# Designing a nanobody against the protease Prp

The starting design is a 122-residue nanobody that rests all three of its binding loops on the ribosomal processing cysteine protease Prp from Petrotogaceae. All structures and outcomes here are computed, with no experiment behind them.

Target sequence: MIKVSFNLKKREIEIKGHANFDEYGKDIVCSAVSVLTQFIAEIVKSEKVGKYIKKDGYLKINWSKDEMIDKLANYLYYALISIEESYPDNLKVEVNSK

Starting design: QVQLVESGGGMVQPGGSLRLSCAASGFRIRHFGMSWVRRAPGKGPEWVSTIEPGDGDTYYADSVKGRFTISRDNAKNTLYLQMNSLKPEDTALYYCARRSGIWPGSREYDYWGQGTQVTVSS

The predicted pose of the binder on its target:
């Protein structure tokens, strides 16, 4: 199972477990989540508004308040919820505003 | 299809209580900021309360703090507003609304219910 956590106060997105699945169908979900989250991570780095830490089975993205990245975080969240709805056993998306 | 349906409104004496419900379909209520907004006769919309997604932080307008409690039941996919110590000025059409973004403080809504009437009078 891949877990994606949004911490809105820290402006932090944390993705765990995406490298641990070897099933054909789980590879598709892992690939989709990885592409979506890495896309945001690269934008954050390229715009010099934050950074990311990447390890095997782990990605963490942090950014300073920025109108474009905050909008992209909305869109990422909605895309991930859509995937979770189709694959509830493979992806869990959580959000915390504290 | 996203749908929000309010219920539980009615007539009540000052000092009374009511519990409003908002049944949501087409999405999971835990994933979105959800608000109660009211419209009194001859007035524009007034934000009442919000519950945030996930951990469920709650916020209230000053006019209702200490009297109203927003909550949700994720298993029933339903939002609630417990209204205690009701006053005549609480008379309004009460709407359930889904916030369009995940960021706290936004009052932009993409879906609304039809509203349920609350009337507080002797």
């Amino acid at each position: 199972m891949i877990k994606v956590s949004f911490n809105l106060k820290k402006r932090e997105i944390e993705i765990k477990g995406h490298a641990n699945f070897d099933e054909y169908g789980k590879d598709i979900v892992c690939s989709a989540v990885s592409v979506l989250t890495q896309f945001i991570a690269e934008i954050v780095k390229s715009e010099k508004v934050g950074k990311y830490i990447k390890k095997d089975g782990y990605l963490k993205i942090n950014w300073s308040k920025d109108e474009m990245i905050d909008k992209l975080a909305n869109y990422l969240y909605y895309a991930l919820i859509s995937i979770e709805e189709s694959y509830p056993d493979n992806l869990k998306v959580e959000v915390n505003s504290k | 299809q996203v749908q929000l349906v309010e219920s539980g409104g009615g007539m009540v004496q000052p000092g009374g209580s009511l519990r409003l419900s908002c049944a949501a379909s087409g999405f999971r209520i835990r994933h979105f900021g959800m608000s109660w907004v009211r419209r009194a006769p001859g007035k524009g919309p007034e934000w009442v309360s919000t519950i945030e997604p996930g951990d469920g932080d709650t916020y209230y307008a000053d006019s209702v703090k200490g009297r109203f409690t927003i909550s949700r039941d994720n298993a029933k996919n339903t939002l609630y507003l417990q209204m205690n110590s009701l006053k005549p000025e609480d008379t309004a059409l009460y709407y359930c609304a889904r916030r369009s973004g995940i960021w706290p403080g936004s009052r932009e809504y993409d879906y609304w219910g039809q509203g349920t009437q609350v009337t507080v009078s002797s």

Numbering is sequential along each chain, with no antibody scheme. CDR1 lies against a target helix bearing Y77, Y78, I81 and E84. CDR2 meets the target's C-terminal V95 and K98, while CDR3 covers a patch around its L8, R11, W63, D70 and N74.

Each trial mutates the baseline, the best design so far. Mutations are discarded unless noted otherwise.

## 1. D55G + W103K

The binder's D55 hydrogen-bonds to the backbone of target K98. Its W103 rests against target L8, R11, W63 and D70, and hydrogen-bonds to the D70 backbone. The pair is predicted to impair binding. G55 holds no steady contact and K103 only grazes L8, so the loss probably reflects target surface left uncovered.

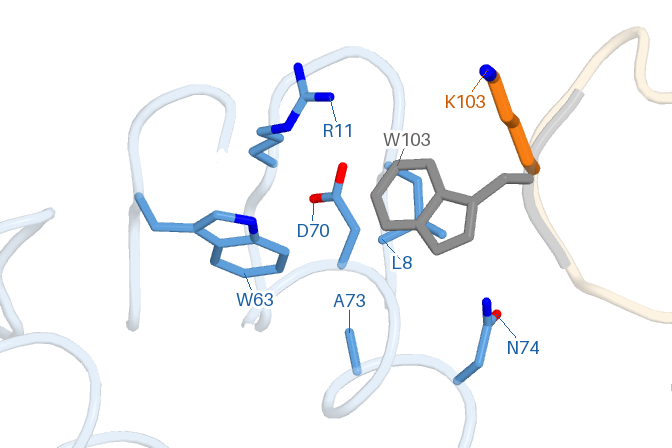
W103K near target L8, R11, W63 and D70, with the old side chain gray, the new one orange and target residues blue. Here and below, any dashes link polar atoms that lie close in one sampled model; the text counts only contacts that most of the models share.

## 2. R99L + P104N

In CDR3, R99 skims target Y78 and P104 leans on target L8. Predicted binding is reduced. L99 remains peripheral and N104 finds no stable partner. Neighboring W103 gains contacts but loses its bond to target D70, suggesting that the loop settles differently.

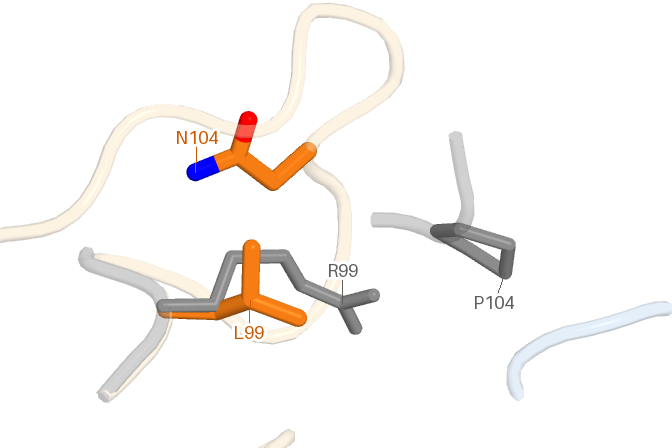
P104N and R99L, with the old binder laid onto the new pose.

## 3. H31R + W103R

H31 in CDR1 contacts target Y77 and I81 and hydrogen-bonds to E84, while the binder's W103 covers the patch around target W63. This variant is predicted to bind far worse. R31 gains a salt bridge to E84 and a hydrogen bond to the target's V93 backbone, but R103 scarcely reaches L8 and D70. The vacated patch likely outweighs those gains.

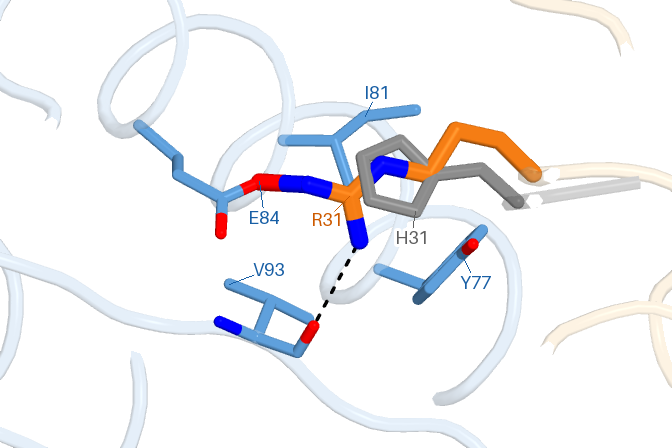
H31R beside target Y77, I81, E84 and V93.

## 4. R28F + P104L

R28 in CDR1 brushes target E85, and P104 in CDR3 sits against target L8. The mutations are expected to hurt. F28 now lies against E85, and L104 contacts target K9 in place of L8. Both hydrophobic side chains end up beside charged residues, plausibly a poor match.

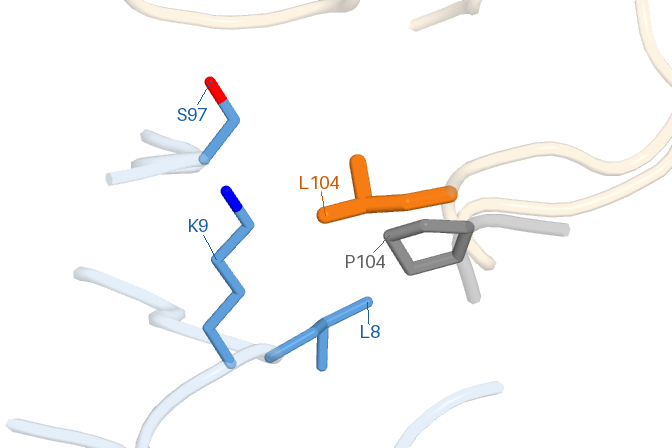
P104L with target L8, K9 and S97.

## 5. D55N + W103R

The binder's D55 holds target K98, and its W103 spans the W63 patch. The combination is predicted to be deleterious. N55 loses the K98 hydrogen bond. R103 forms a salt bridge with target D70 but sits near target R11, whose like charge may offset that attraction.

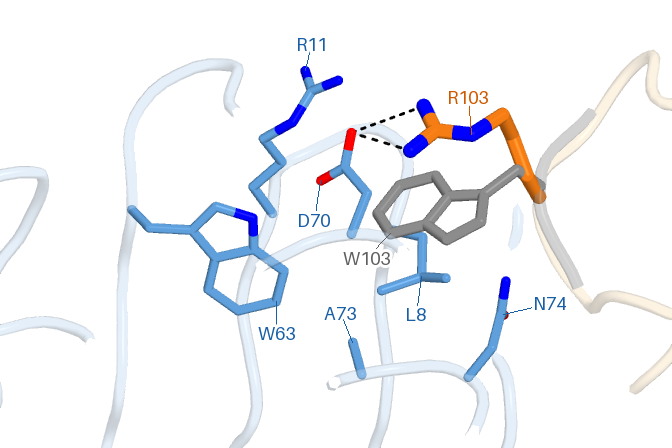
W103R among target L8, R11, W63 and D70.

## 6. D57H + P104W

D57 in CDR2 forms a salt bridge with target K98, and the binder's P104 touches target L8. The result is weaker predicted binding. H57 still meets K98 but without the salt bridge, and W104 lies against target K9. The lost charge pair is a plausible cause, though neither mutation is tested alone.

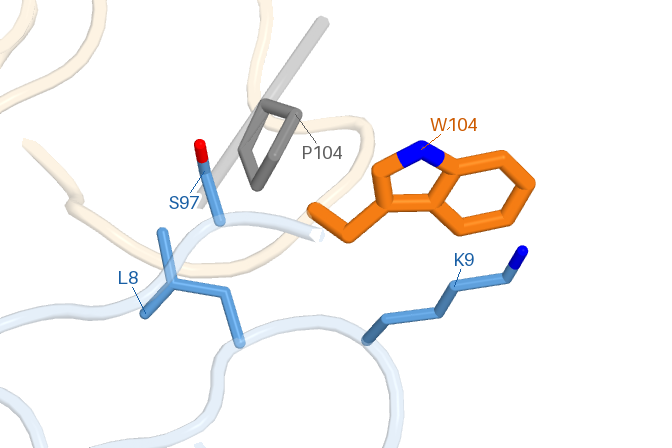
P104W near target L8, K9 and S97.

## 7. S100P + W103R

In CDR3, the S100 backbone hydrogen-bonds to target Y78, and W103 occupies the W63 patch. Together the mutations are predicted to impair binding. P100 preserves the backbone bond, whereas R103 merely brushes target N74. The likely problem is that nothing replaces the tryptophan's broad ring.

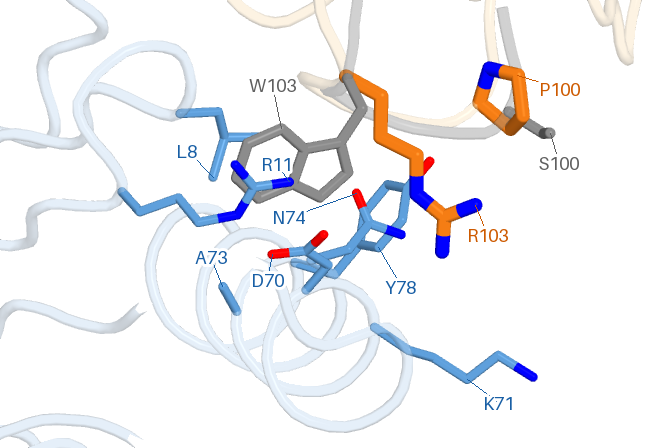
W103R and S100P with target L8, R11, D70, N74 and Y78.

## 8. R99K + G101R

The binder's R99 lightly touches target Y78, and its G101 grazes N74 and Y78. Predicted binding is essentially unchanged, so the baseline stays. K99 and R101 make the same faint contacts, suggesting that these positive side chains find no useful partner.

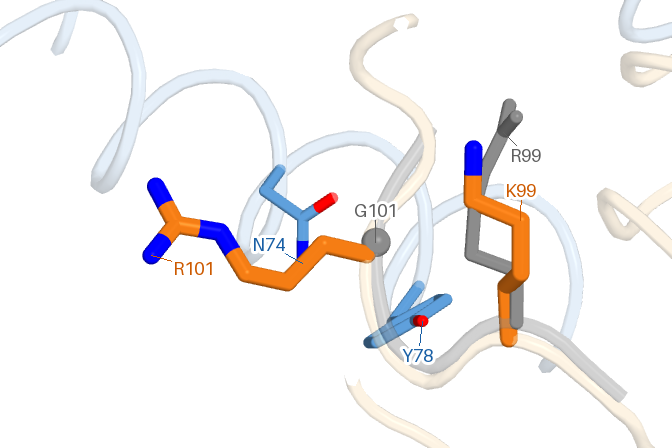
G101R and R99K beside target N74 and Y78.

## 9. H31K + G101P

The binder's H31 meets target Y77, I81 and E84, while its G101 sits loosely by N74 and Y78. The pair is predicted to improve binding and joins the baseline.

K31 keeps its backbone bond to Y77, forms a salt bridge with E84 and hydrogen-bonds to the target's V93 backbone. Lysine is more reliably charged than histidine, which should suit the glutamate. Arginine makes the same bonds in trial 3, but there W103 is lost. P101 adds no contact, although it may stiffen the loop, so either mutation could contribute.

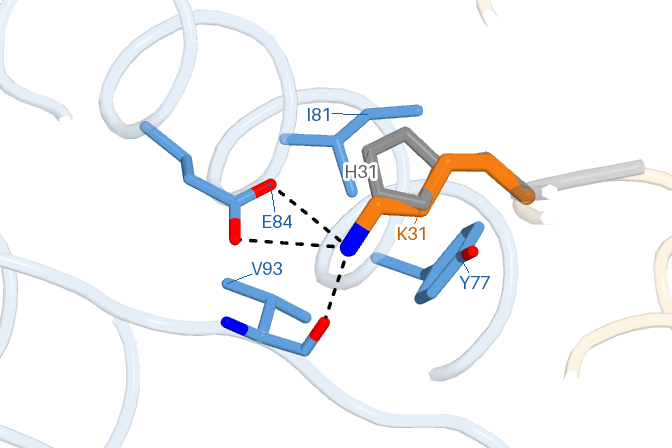
H31K with target Y77, I81, E84 and V93.

## 10. I102H + W103Y

In CDR3, I102 lies against target L8, N74 and Y77, with W103 next to it on the W63 patch. Predicted binding is sharply reduced. H102 only grazes target Y75, Y103 has no lasting contact, and the pose shifts, breaking the salt bridge to target K98. Making both residues more polar probably strips the loop of its anchor.

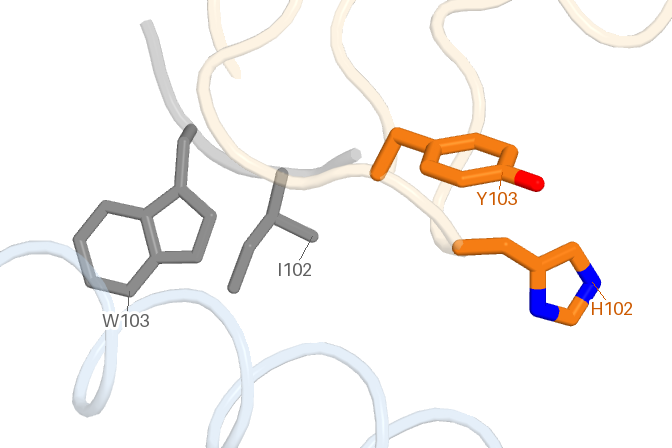
W103Y and I102H, with the old binder superimposed on the new pose.

## 11. G54L + W103F

G54 in CDR2 just reaches target V95, and the binder's W103 covers the W63 patch. This pair is expected to hurt badly. The model cannot place the binder reliably, so contacts offer no explanation.

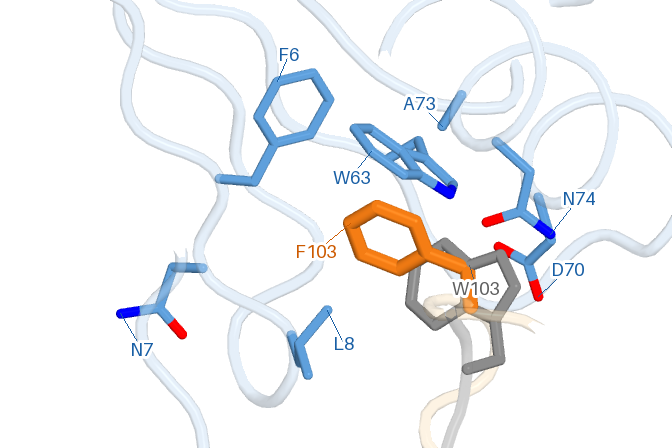
W103F with target F6, L8, W63 and D70.

## 12. P53Y + P104L

The binder's P53 rests on target V95, and its P104 on target L8. Replacing both is predicted to be strongly deleterious. The nanobody adopts a different pose, with Y53 against target L8, Y77, Y78 and V95 and hydrogen-bonded to N74, while L104 has no steady partner. The bulky tyrosine may win its contacts at the expense of the overall fit.

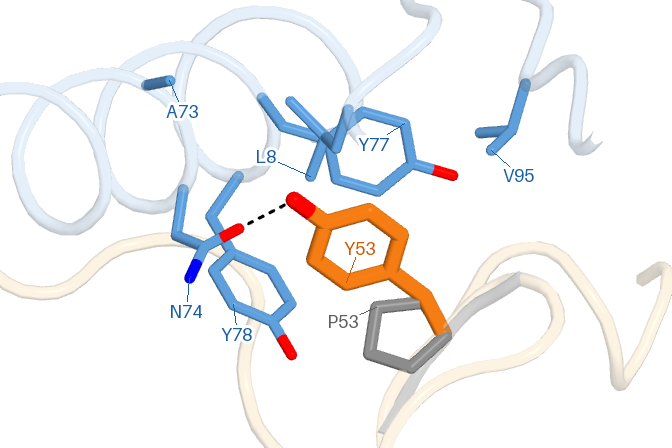
P53Y near target L8, N74, Y77, Y78 and V95, with the old binder laid onto the new pose.

## 13. S100L + W103K

The backbone of the binder's S100 bonds to target Y78, and its W103 lies across the W63 patch. The variant is predicted to bind much worse. L100 leans on Y78, but K103 holds nothing steadily. The pose shifts, costing K31 its contact with target I81 and I102 its contact with target Y77. An empty patch again seems the likeliest cause.

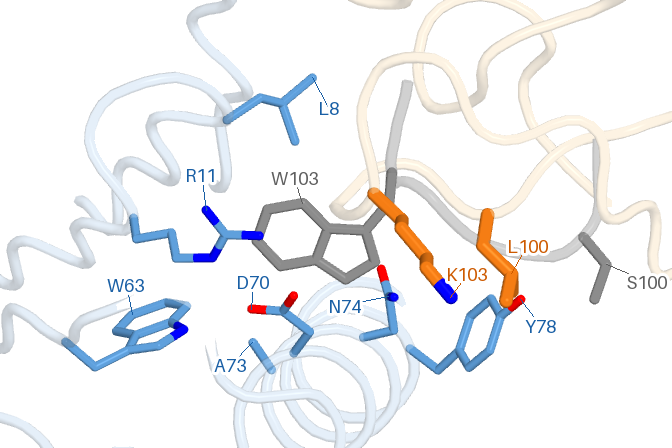
W103K and S100L with target L8, R11, W63, D70 and Y78.

## 14. I102F + P104S

The binder's I102 contacts target L8, N74 and Y77, and its P104 also touches L8. The mutations are predicted to be beneficial, and both are carried forward.

The pose shifts so that F102 nestles among target F6, L8, R11, W63, D70, A73 and N74, keeping its backbone bond to N74. It takes over the patch from W103, which stops packing against L8 and R11. S104 lies by target K65 and E67 and hydrogen-bonds to D70. The gain plausibly comes from a well-seated ring together with a small polar neighbor, though their shares cannot be separated.

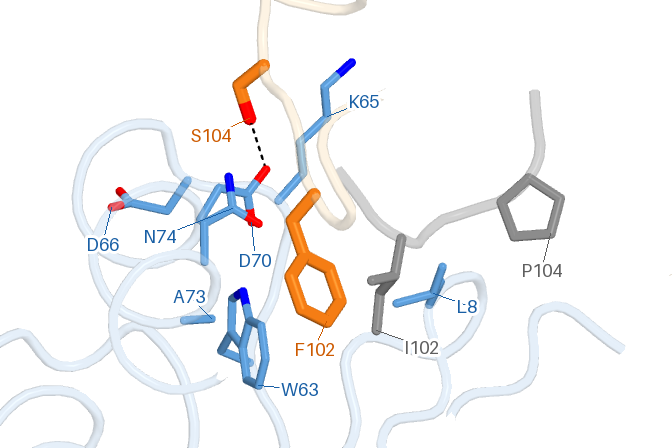
I102F and P104S near target L8, W63, K65, D70 and N74, with the old binder laid onto the new pose.

## 15. S100P + W103R

In the current baseline, S100 only skims target N74, and W103 hydrogen-bonds through its backbone to target R11. Predicted binding is improved, and this variant becomes the baseline.

P100 and R103 make only glancing contacts, but P101 now rests on target L8 and S104 on target D70. Proline may steady the loop, and arginine may suit the polar rim. The same pair is deleterious in the predictions of trial 7. The probable difference is that F102 now fills the patch, making the tryptophan dispensable.

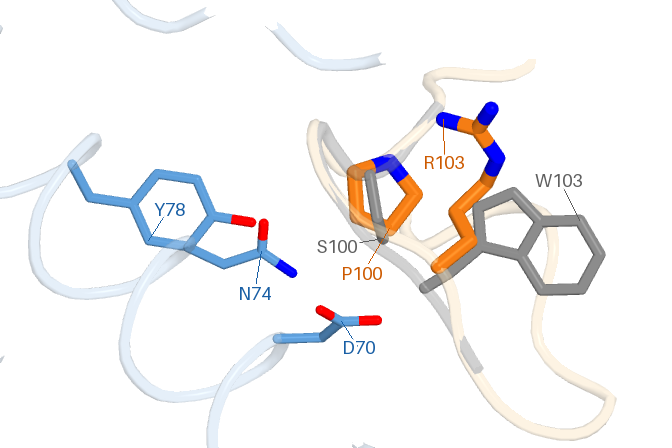
W103R and S100P beside target D70, N74 and Y78.

## 16. P100A + S104Y

The binder's P100 brushes target N74 and Y78, while its S104 contacts target K65 and hydrogen-bonds to D70. The change is predicted to impair binding. A100 remains marginal, and Y104 lies against target E67, D70 and K71 without the hydrogen bond. That lost bond, a looser loop or both could be responsible.

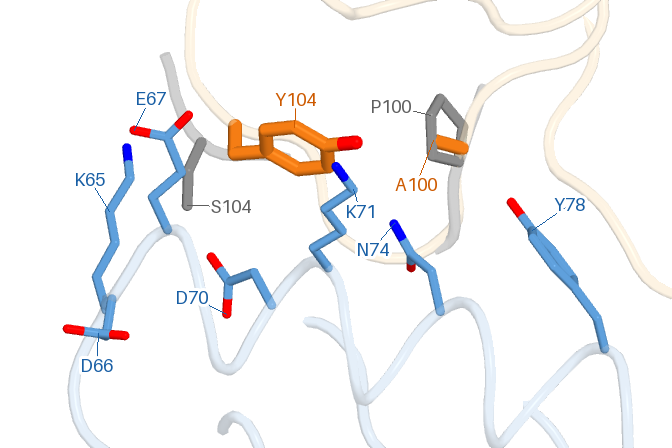
S104Y and P100A with target K65, E67, D70, K71, N74 and Y78.

## What this target wants

The best design comes from trial 15 and carries H31K + S100P + G101P + I102F + W103R + P104S. It is predicted to bind far better than the start, with a confidently modelled interface.

Final design: QVQLVESGGGMVQPGGSLRLSCAASGFRIRKFGMSWVRRAPGKGPEWVSTIEPGDGDTYYADSVKGRFTISRDNAKNTLYLQMNSLKPEDTALYYCARRPPFRSGSREYDYWGQGTQVTVSS

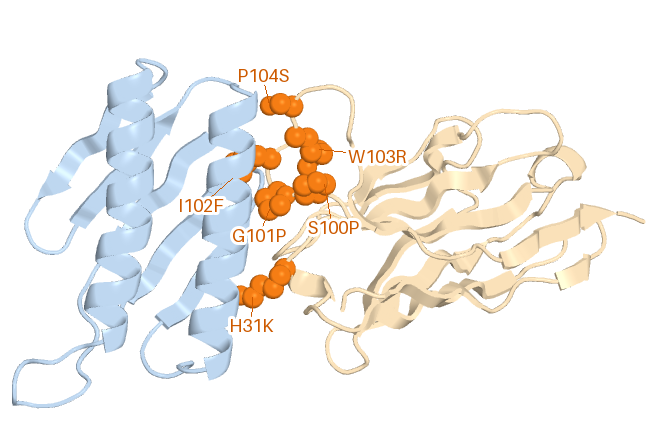
The final complex, with the target pale blue, the binder pale orange and side chains that differ from the start as orange spheres.

Above all, the predictions favor an aromatic ring seated on the target's L8, R11, W63 and D70. The binder supplies it first through W103 and finally through F102. Every variant that removes W103 before F102 is present is predicted to bind worse, even those with tyrosine or phenylalanine at 103, although each also carries a second mutation.

Around this anchor, the favored design pairs K31 with target E84 and D57 with target K98, while E52 hydrogen-bonds to target S97. The binder's F32 and P101 provide nonpolar cover for target Y77 and Y78, and its compact P53 fits against target L8 and V95. Prolines at 100 and 101 accompany predicted gains, as does a small hydrogen-bonding serine at 104 alongside F102.

The predictions argue against bulky residues at binder positions 53 and 104, against giving up the negative charge at 57, and most consistently against asking lysine or arginine to do the aromatic anchor's job.